# Substitutions in a minibinder against an ArsR family regulator

The surface this binder covers is mostly helical, with a stretch of leucines and charged side chains scattered around them. It belongs to an ArsR family transcriptional regulator from Alphaproteobacteria, and the 74-residue minibinder lays two helices across it.

Target sequence: MRLDTPAQTLDLQAKLFRGLADPSRLAILTALCRGPLHVGAVVAATRLSQSNVSNHLRCLSECGLVRAEPRGRFVYYRLGDARVGELLQLALDLLGGVADGIAACDRYGAETAKPCI

Starting binder: SDFLKGPSLAQLKDIRAKAERFLILLDELLEAVKKRGVSGEDFEDAYSGYVAVRSGMEDLLAAIKEAIREKENQ

A model of the two together, with the target as the first chain:
């Protein structure tokens, strides 16, 4: 086993918990809980700047919390582990009315903002 | 807390179950990080995030349980 490869993998997975405590990264992960989004859709959902979203998505992808999927001229991002998605859904349910600010689900044509909680 | 006075008893019990499930999943994810041998500063960063999230959820769960006890005594 190569030392660099295991250390890089462990470092990426260890950042999971730090990502959950970061409000901007939490907002991005929450936007992805309903399905894959390209960067522009994440920007719209989170109201973060495009450069901020792109930087967070890169970091989240490196740590394994999201996965990049090329689709034509766009790159779509999805949650990288089903347990992360379940954890985020539970967090949204528990935080109650805060999830109404994540009504980004409506921006993607879904009528599902409250049930995501 | 005050935001827990609105939900019905049934809603509070559902929220309790979700908080308990959240803590289980959070601990499972930390255990996965531990089993991969993460150590040093990287583990300390991950553990610090875990502690912060877990502490907040434990406080919420305690408040939910108190709200349930209050409604059961009405």
């Amino acid at each position: 086993m190569r030392l660099d490869t295991p250390a890089q993998t462990l470092d990426l997975q260890a950042k999971l918990f730090r990502g959950l405590a970061d409000p901007s990264r939490l907002a991005i992960l929450t936007a992805l809980c309903r399905g894959p989004l390209h960067v522009g859709a994440v920007v719209a959902a989170t109201r973060l700047s495009q450069s901020n979203v792109s930087n967070h998505l890169r970091c989240l992808s490196e740590c394994g919390l999201v996965r990049a999927e090329p689709r034509g001229r766009f790159v779509y991002y999805r949650l990288g582990d089903a347990r992360v998605g379940e954890l985020l859904q539970l967090a949204l349910d528990l935080l109650g009315g805060v999830a109404d600010g994540i009504a980004a689900c409506d921006r993607y044509g879904a009528e599902t903002a409250k049930p995501c909680i | 807390s005050d935001f827990l006075k609105g939900p019905s008893l049934a809603q509070l019990k559902d929220i309790r179950a979700k908080a308990e499930r959240f803590l289980i999943l959070l601990d499972e994810l930390l255990e996965a990080v531990k089993k991969r041998g993460v150590s040093g500063e990287d583990f300390e960063d991950a553990y610090s995030g875990y502690v912060a999230v877990r502490s907040g959820m434990e406080d919420l769960l305690a408040a939910i349980k108190e709200a349930i006890r209050e409604k059961e005594n009405q």

From the binder's first helix, F22, L25 and L29 gather around target L87, K18 lies along target L90, D93 and L94, and R21 pairs with target E86. From the second, D45 pairs with target R18 and M57 reaches target L94.

All structures and binding outcomes here are computational predictions, and none has been measured. Each candidate is made from the incumbent, the best design so far, and compared with it.

## L25V

Predicted affinity is essentially unchanged with L25V, so leucine stays. In the first helix, L25 rests against target E86 and L87. The pose shifts, and the shorter valine keeps both contacts while reaching target R83, apparently supplying enough hydrophobic surface.

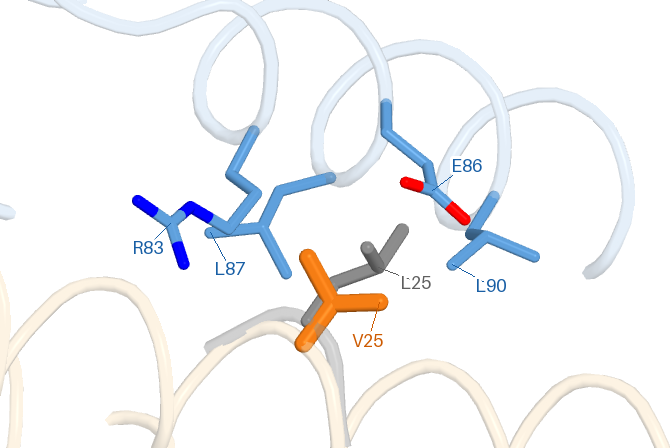
L25V, with the old side chain gray, the new one orange, and target R83, E86, L87 and L90 blue. Throughout, dashed lines are the polar contacts of just the one model drawn; the discussion ignores those that don't recur across predictions.

## I15M

I15M gives a better predicted binder and becomes the incumbent. This first-helix isoleucine only grazes target L94, whereas the longer methionine settles against it. The binder also moves, bringing its V33 onto target C63 and its D42 into a salt bridge with target R58, though close to acidic target E62. The gain may reflect both local packing and the new pose.

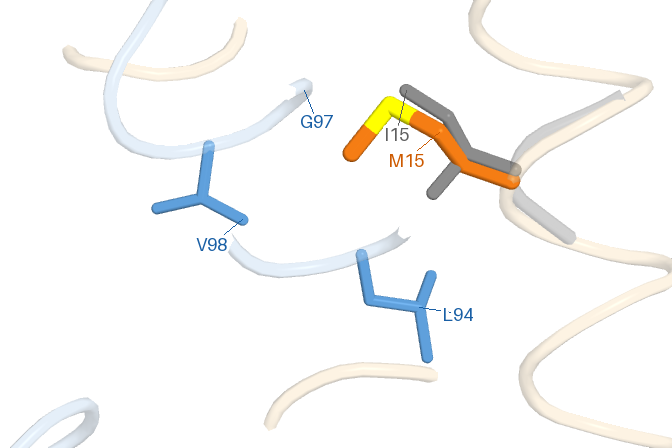
I15M beside target L94, G97 and V98, with the old binder overlaid on the new pose.

## V38P

The V38P candidate scores level with the incumbent and is set aside. Either residue at this loop position contacts target C63. The pose shifts and binder K18 loses a salt bridge to target D93, at no evident net cost.

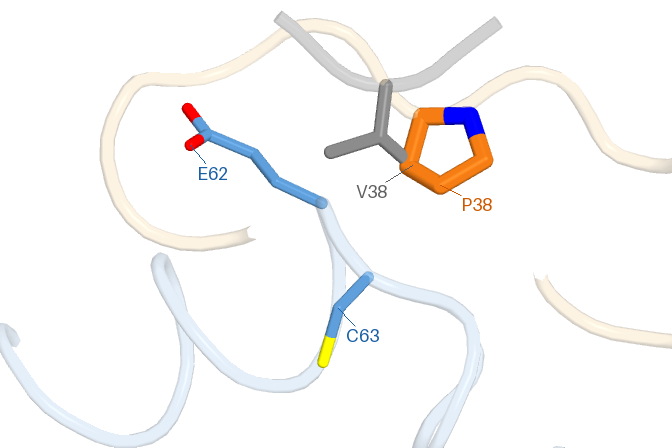
V38P with target E62 and C63.

## V53A

V53A is predicted to be harmless, but the incumbent stands. The second-helix valine leans on target L20, while alanine merely brushes target F17 in a shifted pose. The bridge from binder D42 to target R58 also goes, suggesting that neither lost contact is essential.

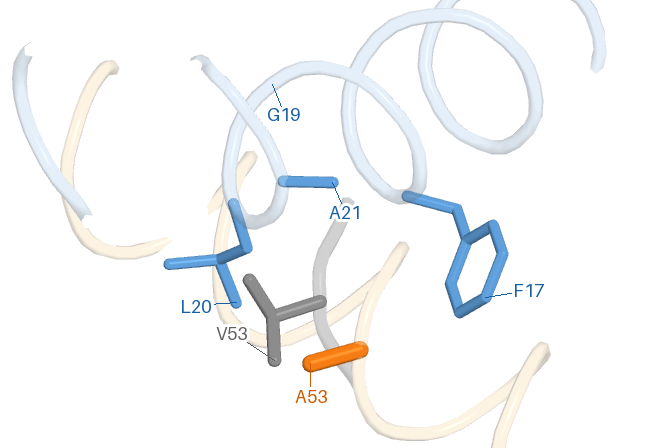
V53A near target F17, G19, L20 and A21.

## R36Y, D42Y and V53S

With R36Y, D42Y and V53S together, the modelled interaction gets weaker, and none is kept. R36, late in the first helix, hydrogen-bonds to the backbone of target S61 and E62, and second-helix D42 pairs with target R58. In the shifted pose the two tyrosines instead meet target P6 and D11, respectively, while S53 trades packing against target L20 for a glancing contact with target F17. Binder D45 also loses a salt bridge to target R25. The penalty cannot be assigned to any one substitution.

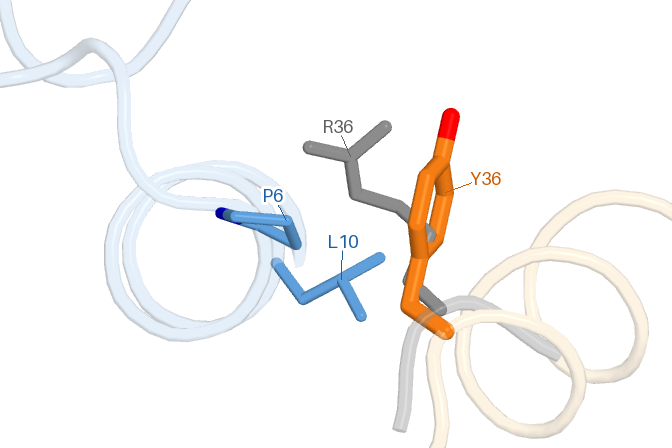
R36Y with target P6 and L10, the old binder superimposed on the new pose.

## L29H

Predicted affinity is far lower with L29H, which is rejected. This first-helix leucine sits among target D81, R83, V84 and L87. The variant cannot be placed reliably, so there are no new contacts to inspect, but a flat, polar ring plausibly suits the target's valine and leucine poorly.

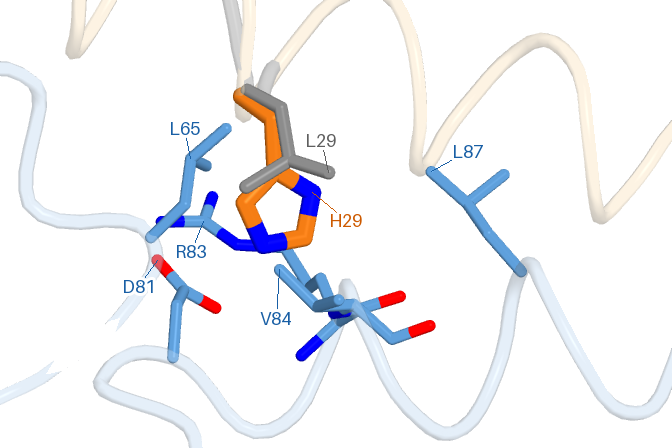
L29H overlaid on the earlier pose, among target L65, D81, R83, V84 and L87.

## L26M

L26M scores below the incumbent and is dropped. Both side chains reach target L87 from the first helix, so the contacts do not explain the difference.

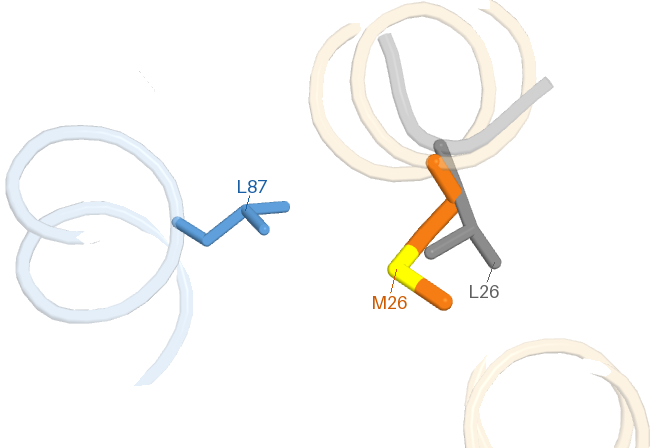
L26M beside target L87, with the old binder aligned to the new pose.

## L29R

L29R makes a much poorer predicted binder, and leucine remains. Its contacts with target D81, R83, V84 and L87 give way to a complex with no dependable geometry. Arginine could in principle pair with target D81, but its charge would probably lie near target R83 and against nonpolar side chains.

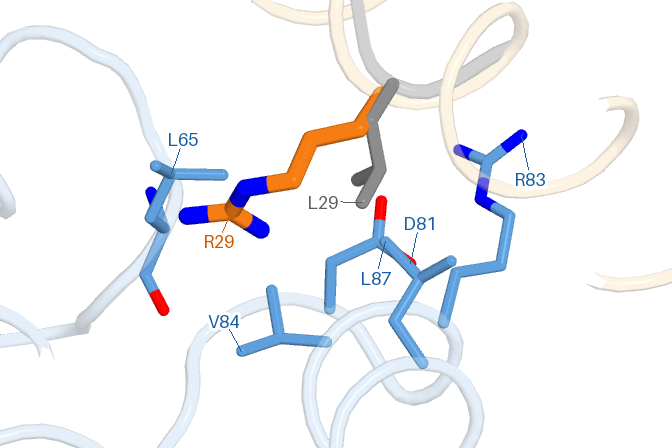
L29R placed on the earlier pose, with target L65, D81, R83, V84 and L87.

## L25A

L25A is predicted to be harmful and is not retained. Leucine spans target R83, E86 and L87, but alanine reaches only the last. The pose shifts, and binder K18 and D45 lose their bridges to target D93 and R25. Since valine is tolerated here, the position seems to need more hydrophobic bulk than a methyl group.

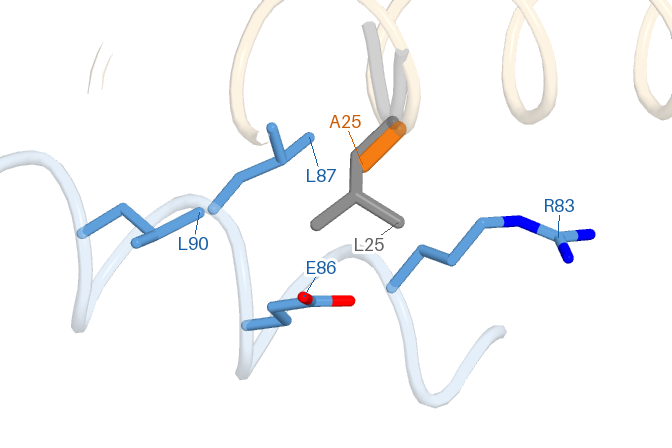
L25A facing target R83, E86, L87 and L90.

## L29D

The modelled interaction gets much weaker with L29D, leaving the incumbent in place. No trustworthy pose replaces the leucine's fit against target V84 and L87. Aspartate is costly to desolvate and may be repelled by target D81, but histidine and arginine also fare badly, so the likelier common cause is loss of aliphatic packing.

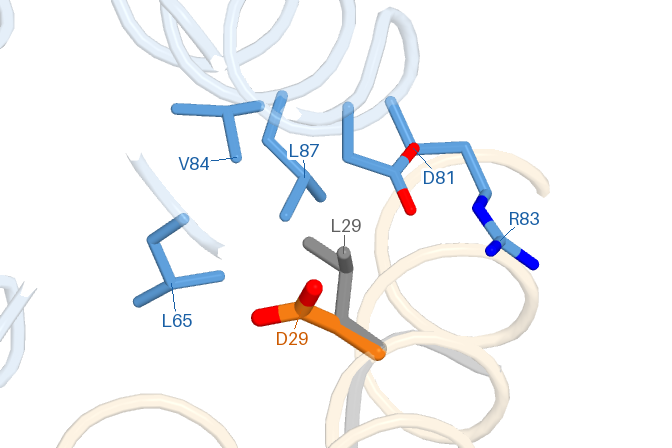
L29D superimposed on the earlier pose, near target L65, D81, R83, V84 and L87.

## R21A

R21A lowers predicted affinity, so the first helix keeps its arginine. Alanine still touches target L90 but cannot form the salt bridge to target E86. That missing pair is a plausible cause, although the pose also shifts and binder K18, D42 and V53 lose interactions.

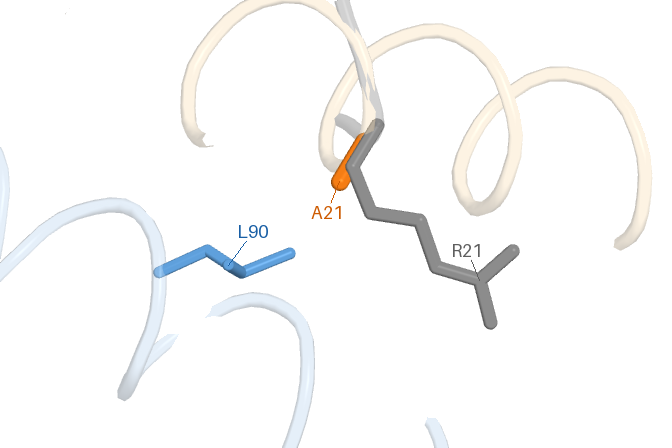
R21A next to target L90, with the old binder overlaid on the new pose.

## A46F

Predicted affinity is higher with A46F, and this candidate takes over as incumbent. From the second helix, alanine scarcely reaches target C63, while phenylalanine lies against both target C63 and L65. The ring probably covers a nonpolar patch that the methyl group leaves open.

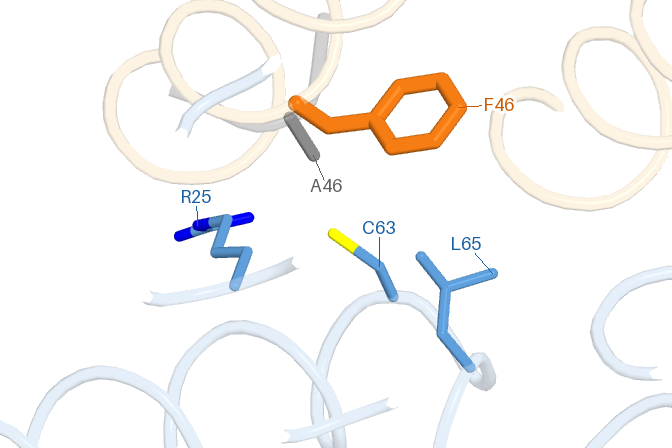
A46F with target R25, C63 and L65.

## D42A

D42A leaves the modelled interaction about as strong as before and is not adopted. Aspartate pairs with target R58 but also sits near the like charge of target E62. Alanine gives up both and rests against target C59 and E62, so the losses and gains may cancel.

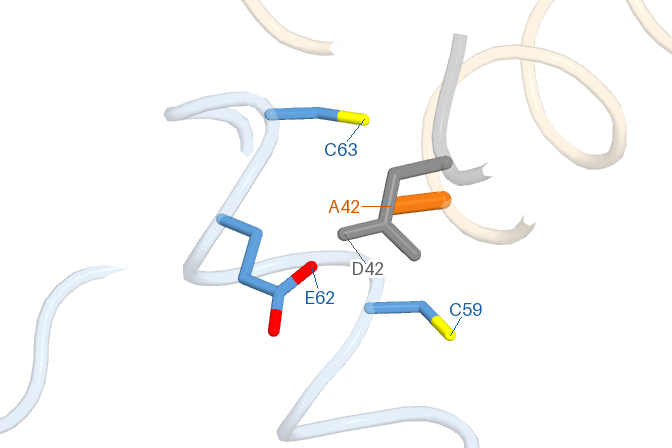
D42A beside target C59, E62 and C63, the old binder aligned to the new pose.

## V38P, D42A and V53A

The combination of V38P, D42A and V53A scores above the incumbent and replaces it. P38 adds target E62 to the existing contact with target C63, and A42 exchanges its mixed electrostatics for packing against target C59 and E62. Where V53 only skims target G19 and A21, A53 lies against that glycine and forms a backbone-to-backbone hydrogen bond with it. Binder S39 gains hydrogen bonding to target E62, as does binder D45 to target R25, while binder R36 loses its bond to the target E62 backbone.

Each substitution is neutral alone, although V38P and V53A were assessed before A46F. Together they may let the loop and second helix sit closer to the target, but none can take the credit separately.

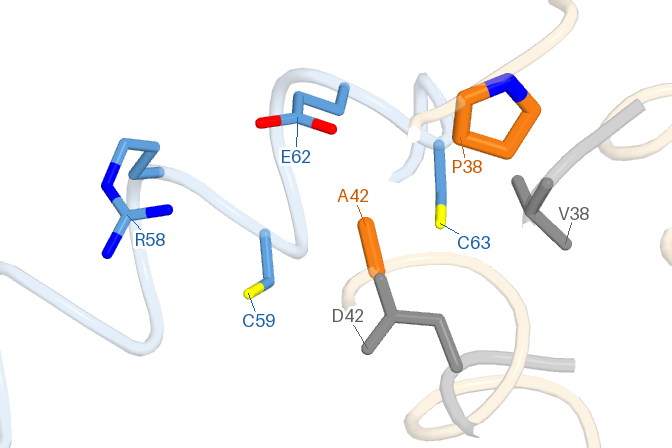
D42A and V38P with target R58, C59, E62 and C63.

## A19Y

A19Y is predicted to be severely harmful and is discarded. The first-helix alanine makes only marginal contact with target L94, and the tyrosine variant has no reliable placement. There may simply be no room for a ring, since a sparse contact need not mean an empty pocket.

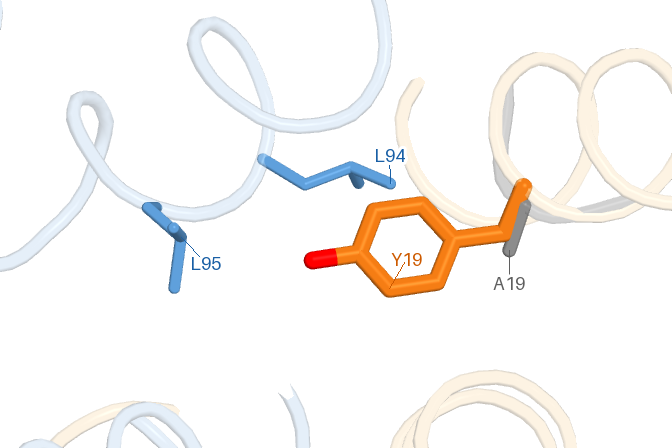
A19Y overlaid on the earlier pose, beside target L94 and L95.

## F43M

Predicted affinity holds steady with F43M, and the incumbent is unchanged. The second-helix phenylalanine just grazes target C63, and methionine makes no consistent contact, as one would expect of a peripheral position.

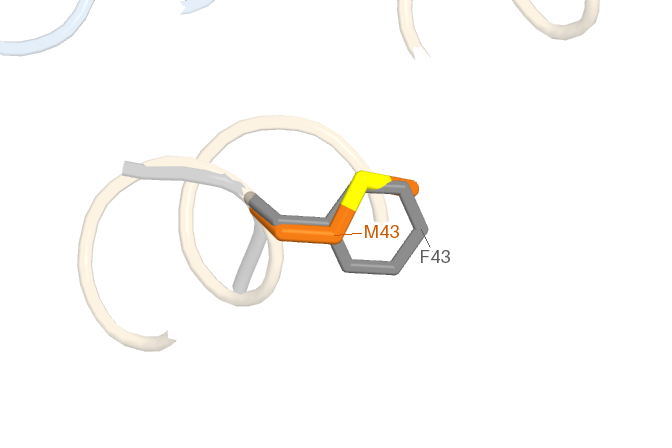
F43M, with no target residue near enough to draw.

## L25M, E28K and V33L

The candidate carrying L25M, E28K and V33L, all in the first helix, scores far below the incumbent and is rejected. M25 keeps target E86 and L87 but loses target R83. E28K replaces a salt bridge to that arginine with a like-charged side chain that hardly reaches it, and position 33 moves from target C63 to target G64 and L65. In the shifted pose, binder L29 also loses contact with target L65. The charge reversal is a reasonable suspect, but no candidate isolates it.

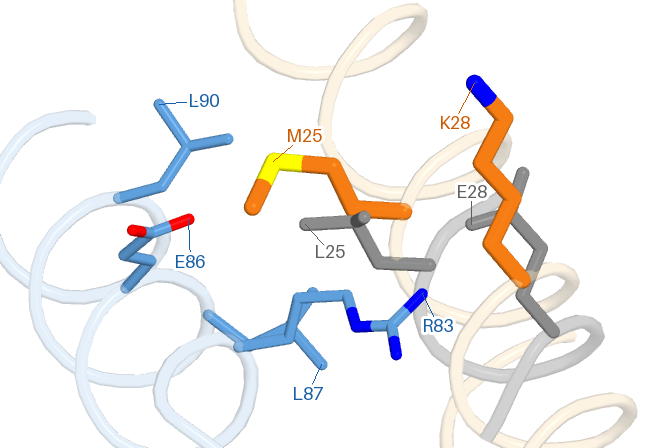
L25M and E28K with target R83, E86, L87 and L90.

## F46K

F46K yields a far poorer predicted binder, so phenylalanine stays. The ring rests on target L65, whereas lysine only brushes target C63. The pose shifts, binder L29 and V33 lose packing, and binder R36 ends up near the positive charge of target R67. Together with the alanine comparison, this suggests that the site favors a large nonpolar group.

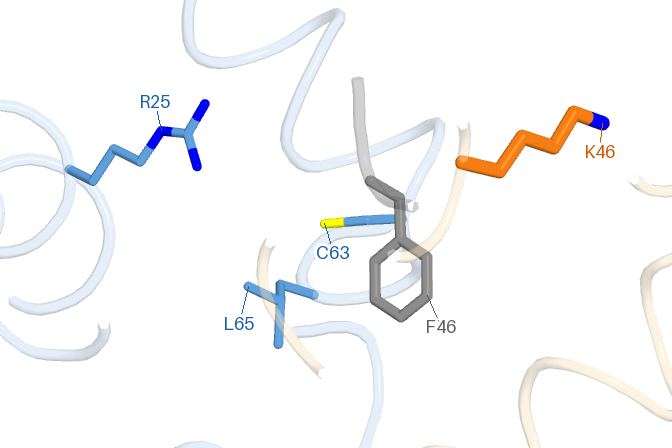
F46K near target R25, C63 and L65.

## The design with I15M, V38P, D42A, A46F and V53A

The best design overall carries these five substitutions. Its predicted affinity is far higher than that of the starting binder, and its interface is modelled with confidence.

Final binder: SDFLKGPSLAQLKDMRAKAERFLILLDELLEAVKKRGPSGEAFEDFYSGYVAARSGMEDLLAAIKEAIREKENQ

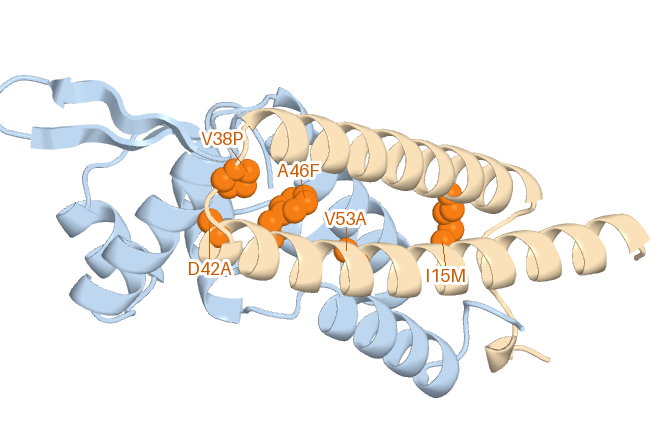
The final complex, with the target pale blue, the binder pale orange and the substituted side chains as orange spheres.

## What this target wants from a binder

The predictions favor a hydrophobic first helix laid along target V84, L87, L90 and L94. On the binder, that means leucine at 29, leucine over methionine at 26, leucine or valine at 25, and methionine over isoleucine at 15, with F22 in contact but never varied. Complementary charges flank this strip, with binder R21 facing target E86 and, on less direct evidence, binder E28 facing target R83.

Along the binder's loop and second helix, the models prefer phenylalanine at 46 against target L65, and the compact set of P38, A42 and A53 taken together. They argue against polar or charged residues at 29, lysine at 46, a bulky ring at 19, and trimming either 21 or 25 to alanine.